The surface this nanobody covered on its target, an HxlR-family transcriptional regulator from Bacteroidota, had two characters. On one side lay helices rich in charged and polar side chains, and on the other, strands and a proline-rich loop offered a more hydrophobic patch. The structures here were modeled, so every effect on binding should be read as a prediction, not a measurement.

The target sequence was: MEKIYKIGSKTFNCPVALASNVINGKWKLQIINLLSSAEKVRYHVLKNDIVGISEKMLIQHLRELEADGLVSRKVYPVVPPMVEYALTKAGKNFVPVISSLREWGEQYKK

The starting nanobody was: EVQLVESGGGVVQPGGSLRLSCAASGFDVEYVLMSWVRQAPGKGPEWVSSILPGTDETYYADSVKGRFTISRDNSKNTLYLQMNSLRPEDTALYYCAREESVNGRAAWKSSQGTLVTVSS

Modelled complex:
């Protein structure tokens, strides 16, 4: 039985294609990985720790991850305002995939 | 190179209005936390307003809420502060600032400032 998978208006005939679309972006996996190691992460930490990412790309990726329901944003009422990011429950469910990619990458590098 | 050049300051009577501009180069104002800060004579800096990157969310100090409006025009890469119902206590050097990361630490890059004087 063939299944059709949907995210919003997009359709996929393969769950790997769906997953690939959700994490599509040069730095999205690294963002998820960093957020998985802490309960919440401030913007400047993400910018500092992801080598080569521009401010534009970081914000665009965070907005896309937010729109796909993997990342949440919190704005704290301090002066000046502070913004932090965290994984949602759906985003946390992706963490085992990060672990598998890490294991594969370590073996591939050897 | 990151540069911020502000303009629009001057002398105005109480109750008057001014619009400050801050032209940015070397980055896109859309993707950076942008703020207005002022410093009255003989006092320390006071945060006035911020606009969040990637959204239209704006924040204001209580002292200016309802009178000042921060905005940006991404096509002109310019930040604005519309100041209405000005009071003598609004007299200050006004400058724009952006959040940045320098050597892995949070920092602020600011303009030189434009003087606003409110007096009768």

Numbering ran sequentially along each chain, with no antibody scheme. At the outset, the binder's Trp47, Ser50 and Trp108 gathered around the target's loop at Val79, Pro80 and Pro81, while its Leu52 and Tyr59 rested on target Val75. On the helical side, binder Tyr31 and Pro53 covered target Ile59. Binder Arg98 and Glu99 formed salt bridges with target Glu55 and Arg42, respectively. Each round mutated the best design so far, the baseline, and was judged against it.

Round 1, Y31F+A106P, was predicted to be neutral. Without its hydroxyl, the ring at binder position 31 still lay against target Lys56 and Ile59, and it also reached Glu55. Proline at 106 kept alanine's contact with target His44 and added Arg42. The extra contact brought no evident advantage, and the baseline stood.

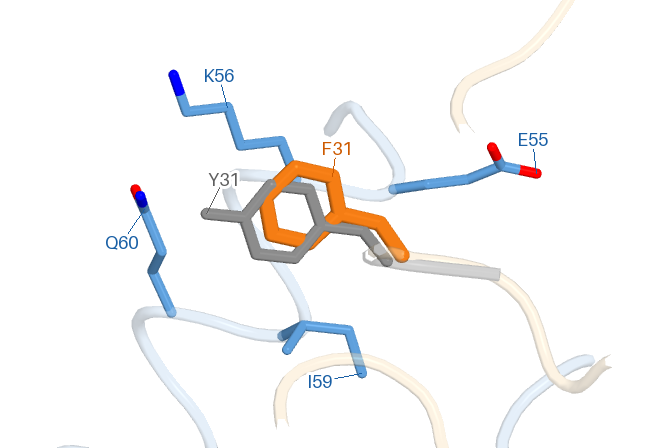
Y31F is shown near target Glu55, Lys56, Ile59 and Gln60, with the old side chain gray, the new one orange and the target's residues blue. Dashes in these pictures mark polar contacts in a single prediction; the discussion ignores those that don't recur across predictions.

In round 2, P53E was expected to leave affinity about the same. The glutamate leaned on target Ile59, as the proline had, and added a hydrogen bond to target Tyr85. The cost of drawing a carboxylate out of water may have offset that bond. The mutation was not kept.

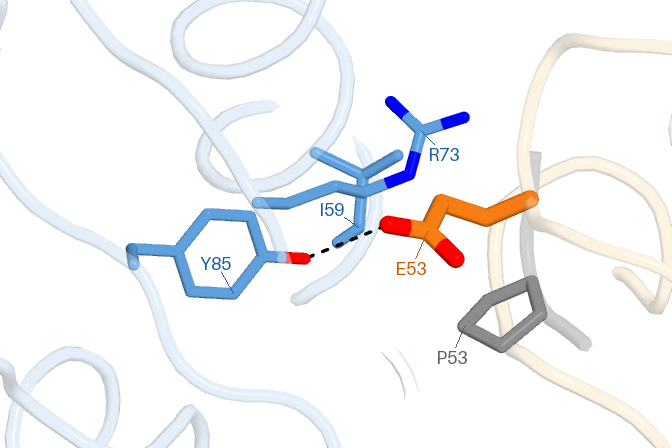
P53E is shown with target Ile59, Arg73 and Tyr85.

Round 3 brought G54R+R98G, a predicted loss. Binder Gly54 had hydrogen-bonded through its backbone to target Arg63, and Arg98 had paired with target Glu55. The variant could not be placed reliably and was dropped. Setting one arginine beside another while deleting a salt bridge plausibly spoiled the charge match.

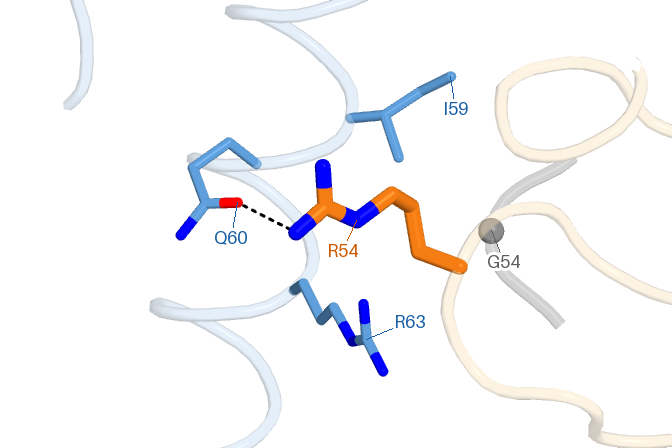
G54R appears beside target Ile59, Gln60 and Arg63.

Round 4 tested A106P alone, and it was predicted to be harmless. Proline, small and nonpolar like alanine, sat against the same target residue, His44. The starting design remained the baseline.

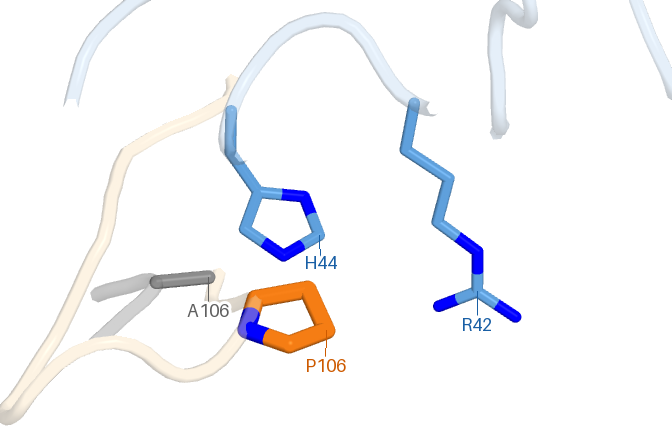
A106P is drawn with target Arg42 and His44.

With Y31T+Y59L, the round 5 design was expected to be a weaker binder. One tyrosine had covered target Lys56 and Ile59, the other target Val75. No dependable binding arrangement emerged for the variant, perhaps because smaller side chains could not replace those broad rings. Both tyrosines stayed.

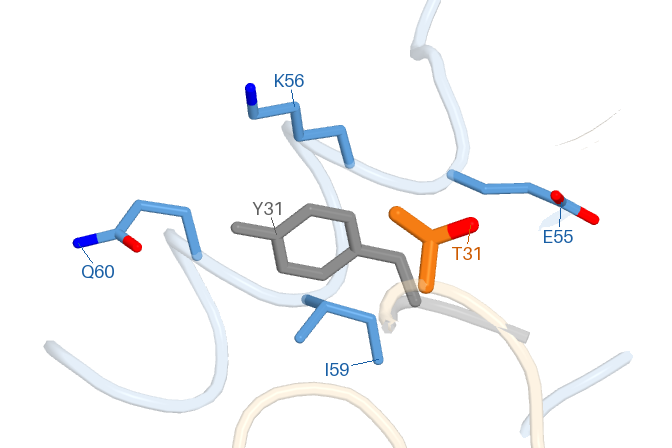
Y31T is shown among target Glu55, Lys56, Ile59 and Gln60.

Round 6, S50P, was expected to enhance affinity. Both the old serine and the new proline touched target Pro81, so the difference probably lay in the quality of the contact: a nonpolar ring suits another proline better than a hydroxyl does. Pro50 entered the baseline.

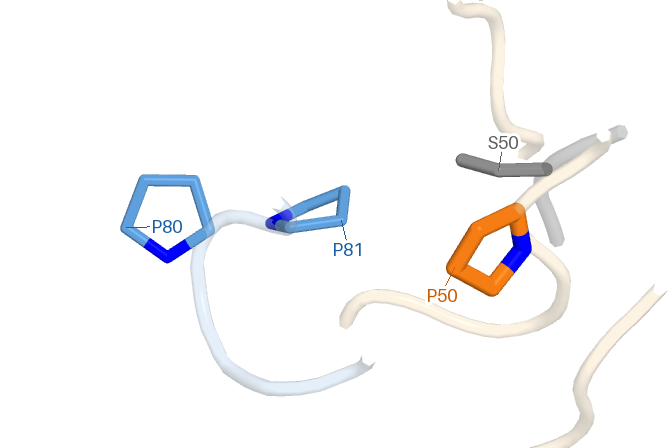
S50P is shown next to target Pro80 and Pro81.

In round 7, P50S+W108Y was predicted to be deleterious. The restored serine only grazed target Pro81. Binder Trp108 had spanned target Pro80 and Pro81, whereas the smaller tyrosine reached just Pro80, and the bond from binder Gly54 to target Arg63 also disappeared. A looser hold on the loop seemed the likely cause, and the pair was discarded.

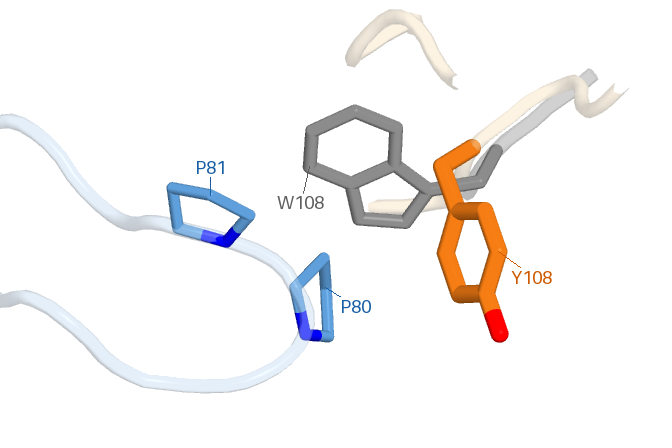
W108Y appears with target Pro80 and Pro81.

Round 8 combined Y59T+A106T and was expected to reduce affinity. Binder Tyr59 had lain across target Val75 and Pro77, but threonine there found no stable partner. Thr106 gained hydrogen bonds to target Arg42 and His44, which apparently did not make up for the lost aromatic cover. The baseline held.

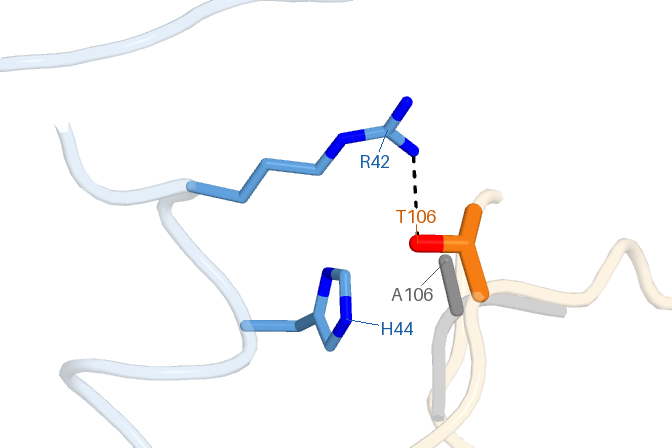
A106T is drawn beside target Arg42 and His44.

For round 9, E57R+G104L gave a large predicted loss. Binder Glu57 had formed a salt bridge with target Arg73, and Gly104 had skimmed target His44 and Asn48. The variant had no trustworthy placement and was set aside. Charge repulsion at 57, or bulk and reduced backbone freedom at 104, could have been responsible.

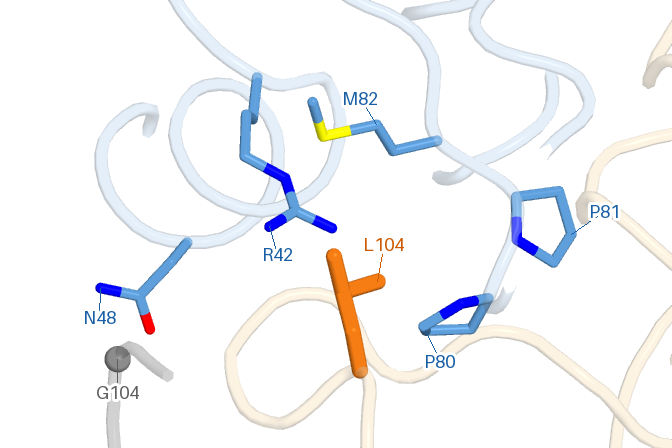
G104L, with the variant laid onto the earlier design's pose, is shown with target Arg42, Asn48, Pro80, Pro81 and Met82.

Round 10, Y31Q+Y59T, was predicted to be very harmful. The binder's rings had covered target Glu55, Lys56 and Ile59 on one side and Val75 and Pro77 on the other. With polar replacements, no convincing complex formed in the model. As in round 5, at least one tyrosine seemed important, and both were retained.

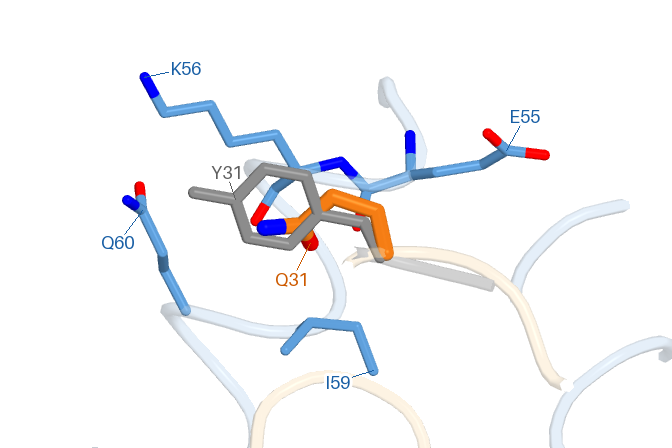
Y31Q, superimposed on the earlier design's pose, appears near target Glu55, Lys56, Ile59 and Gln60.

Round 11 returned to A106P, now alongside Pro50, and it was predicted to be neutral. The proline touched target Arg42 as well as His44, but again the wider contact made little difference, and alanine stayed.

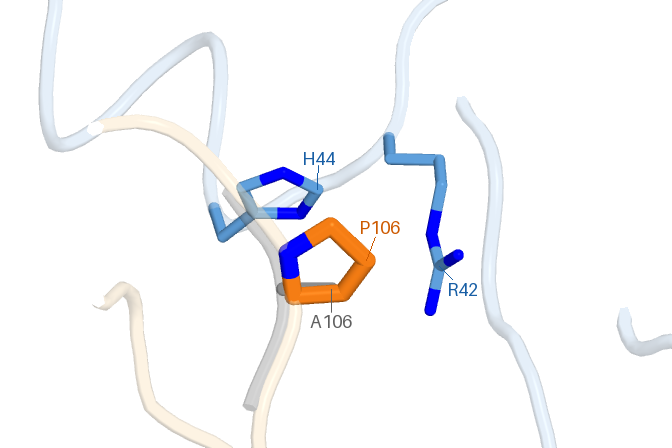
A106P is shown near target Arg42 and His44.

In round 12, L33Q+P53E produced a predicted gain. Binder Leu33 had merely brushed target Pro81, Met82 and Val83, whereas glutamine hydrogen-bonded to the backbone of Pro81. Glu53 kept the contact with target Ile59. Nearby, binder Leu52 gained target Pro81 and Val83, and Tyr59 traded target Val75 for Pro81. Since P53E had been neutral earlier, the glutamine's amide anchoring the loop was an attractive explanation, though L33Q was never tried alone. Both mutations were carried forward.

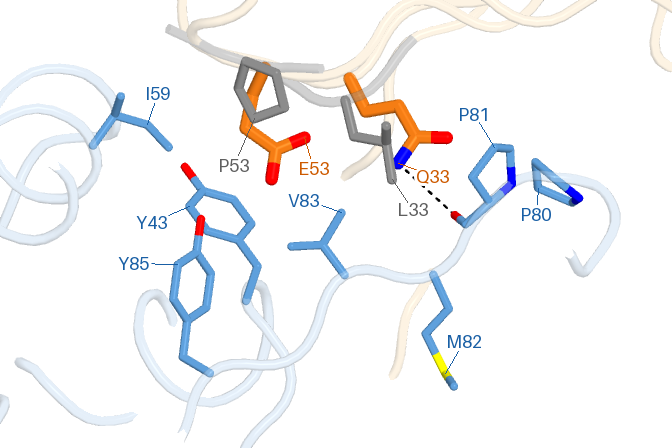
L33Q+P53E is shown with target Tyr43, Ile59, Pro81, Val83 and Tyr85.

Round 13, P50S+T55E, was expected to reduce affinity. Binder Pro50 had contacted target Pro80 and Pro81, and serine kept only Pro81. At binder position 55, glutamate turned a faint contact with target Arg63 into a salt bridge. That pairing apparently could not compensate for giving up the proline, and neither change was adopted.

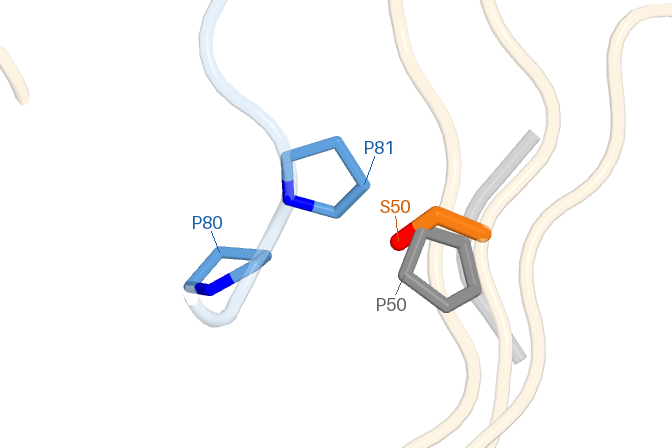
P50S is drawn with target Pro80 and Pro81.

The round 14 design, carrying N103G+A106P, was expected to be a stronger binder. The contacts did not explain why: position 103 still hardly met target Asn48, and 106 still rested on target His44. A106P alone had been neutral on earlier baselines, so the glycine, or the two together, may have favored a suitable shape of the binder's loop. This became the baseline.

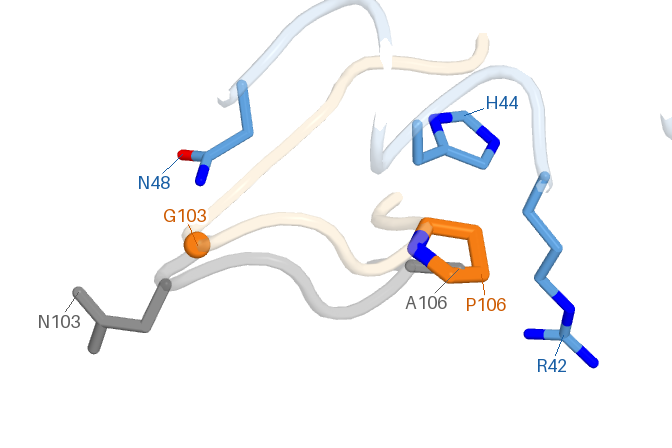
N103G+A106P appears with target Arg42, His44 and Asn48.

Round 15 introduced Q33S+P106L, which was predicted to be harmful. Serine, presumably too short, lost the glutamine's bond to the target's Pro81 backbone. Leucine still touched target His44, but binder Glu99 lost its hydrogen bond to that histidine, and binder Tyr31 shifted from target Gln60 toward Tyr43 and Glu55. The pair was rejected.

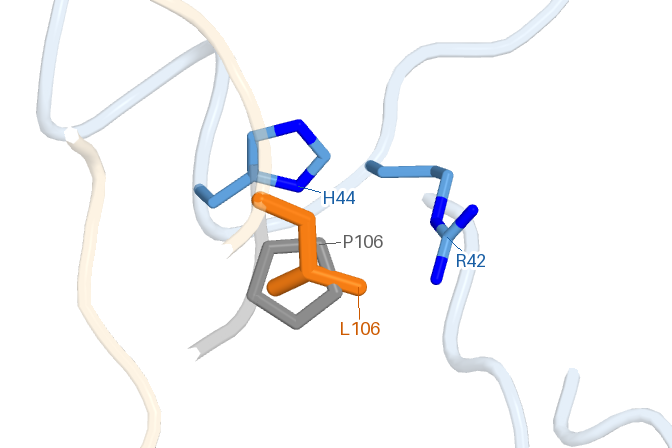
P106L is shown beside target Arg42 and His44.

In round 16, the single mutation R105T was predicted to be deleterious. Neither side chain had more than a glancing contact with target His44, so the effect was probably indirect. Binder Gly104 gained a backbone bond to that histidine while Glu99 lost its own, and binder Tyr31 again left target Gln60 for Tyr43 and Glu55. Arg105, which may have helped to organize its loop, stayed.

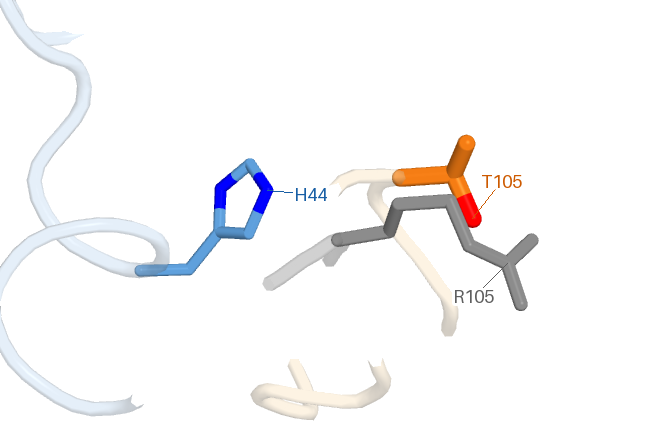
R105T is drawn with target His44.

Round 17, E99Q+R105T, was a predicted loss. Binder Glu99 had lain against target His44 and hydrogen-bonded to it, but the uncharged glutamine only brushed target Tyr43. Binder Ser101 lost its bond to the histidine too. Because R105T was unfavorable by itself, the share due to E99Q was unclear. The baseline was unchanged.

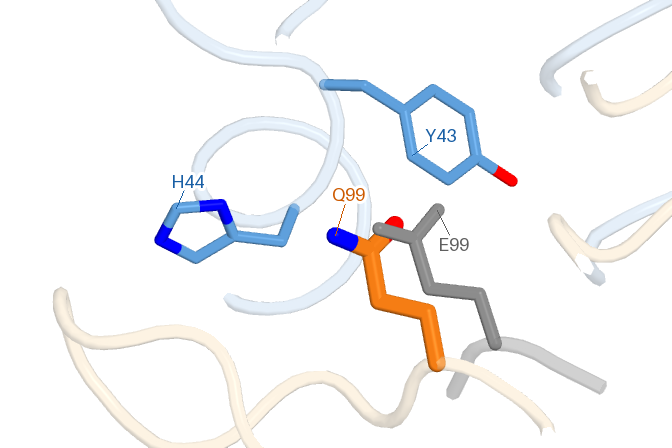
E99Q is shown near target Tyr43 and His44.

Round 18 paired Q33L+P50S and was expected to reduce affinity sharply. Leucine touched target Val83 but had no side-chain donor for the Pro81 backbone, and serine scarcely reached that proline. Binder Trp47 picked up target Pro77 and Pro81, seemingly too little to offset weakening both holds on the loop. Neither reversion was kept.

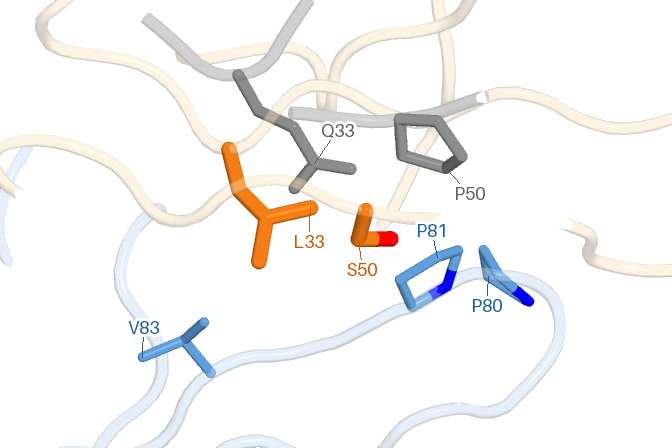
Q33L+P50S appears with target Pro80, Pro81 and Val83.

In round 19, F27Y was predicted to be neutral. Either ring sat at the fringe of the interface, hardly touching target Glu55, and the added hydroxyl found no partner on the target. Phenylalanine remained.

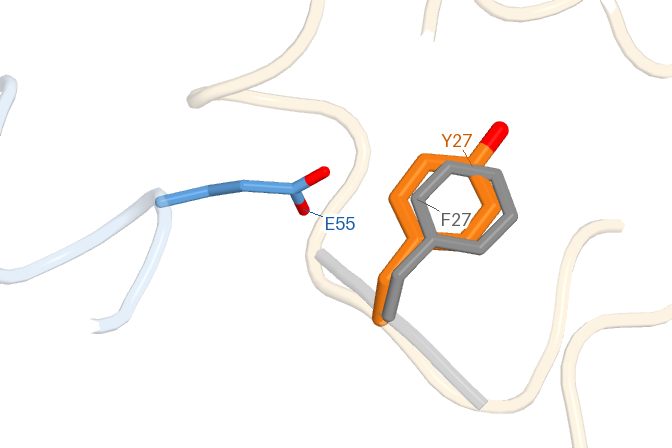
F27Y is drawn with target Glu55.

The best design overall was therefore the one from round 14, carrying L33Q+S50P+P53E+N103G+A106P. It was expected to be a far stronger binder than the start, although confidence in its modeled interface was only moderate.

Its sequence was: EVQLVESGGGVVQPGGSLRLSCAASGFDVEYVQMSWVRQAPGKGPEWVSPILEGTDETYYADSVKGRFTISRDNSKNTLYLQMNSLRPEDTALYYCAREESVGGRPAWKSSQGTLVTVSS

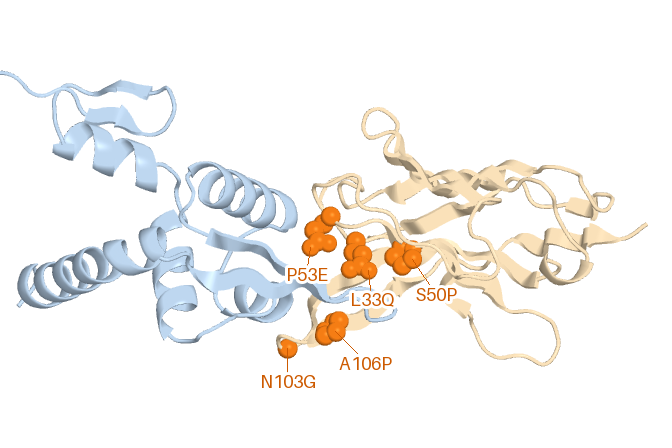
The whole final complex is shown with the target pale blue, the binder pale orange and the side chains that differ from the start as orange spheres.

So what did this target want from a binder? Around its Pro80 and Pro81 loop, the predictions favored nonpolar cover: proline at binder position 50, the one gain traced to a single mutation, surrounded by Trp47, Leu52, Tyr59 and Trp108. They also favored designs with glutamine at 33, long enough to donate a hydrogen bond to the loop's backbone.

Across the rest of the site, the preferred design laid an aromatic ring at position 31 over target Lys56 and Ile59. It matched charges, with binder Glu30, Glu57 and Arg98 facing target Arg63, Arg73 and Glu55, respectively. It also enclosed target His44 with Glu99, Ser101 and Pro106, from a loop containing Gly103 and Arg105.

The predictions argued against returning to serine at 50, replacing Arg105 with threonine, shrinking the interface aromatics, and placing arginines opposite the target's own, though the last two warnings rested on paired mutations. An added hydrogen bond or salt bridge was no guarantee of a predicted gain, least of all when cover of the hydrophobic patch was lost along with it.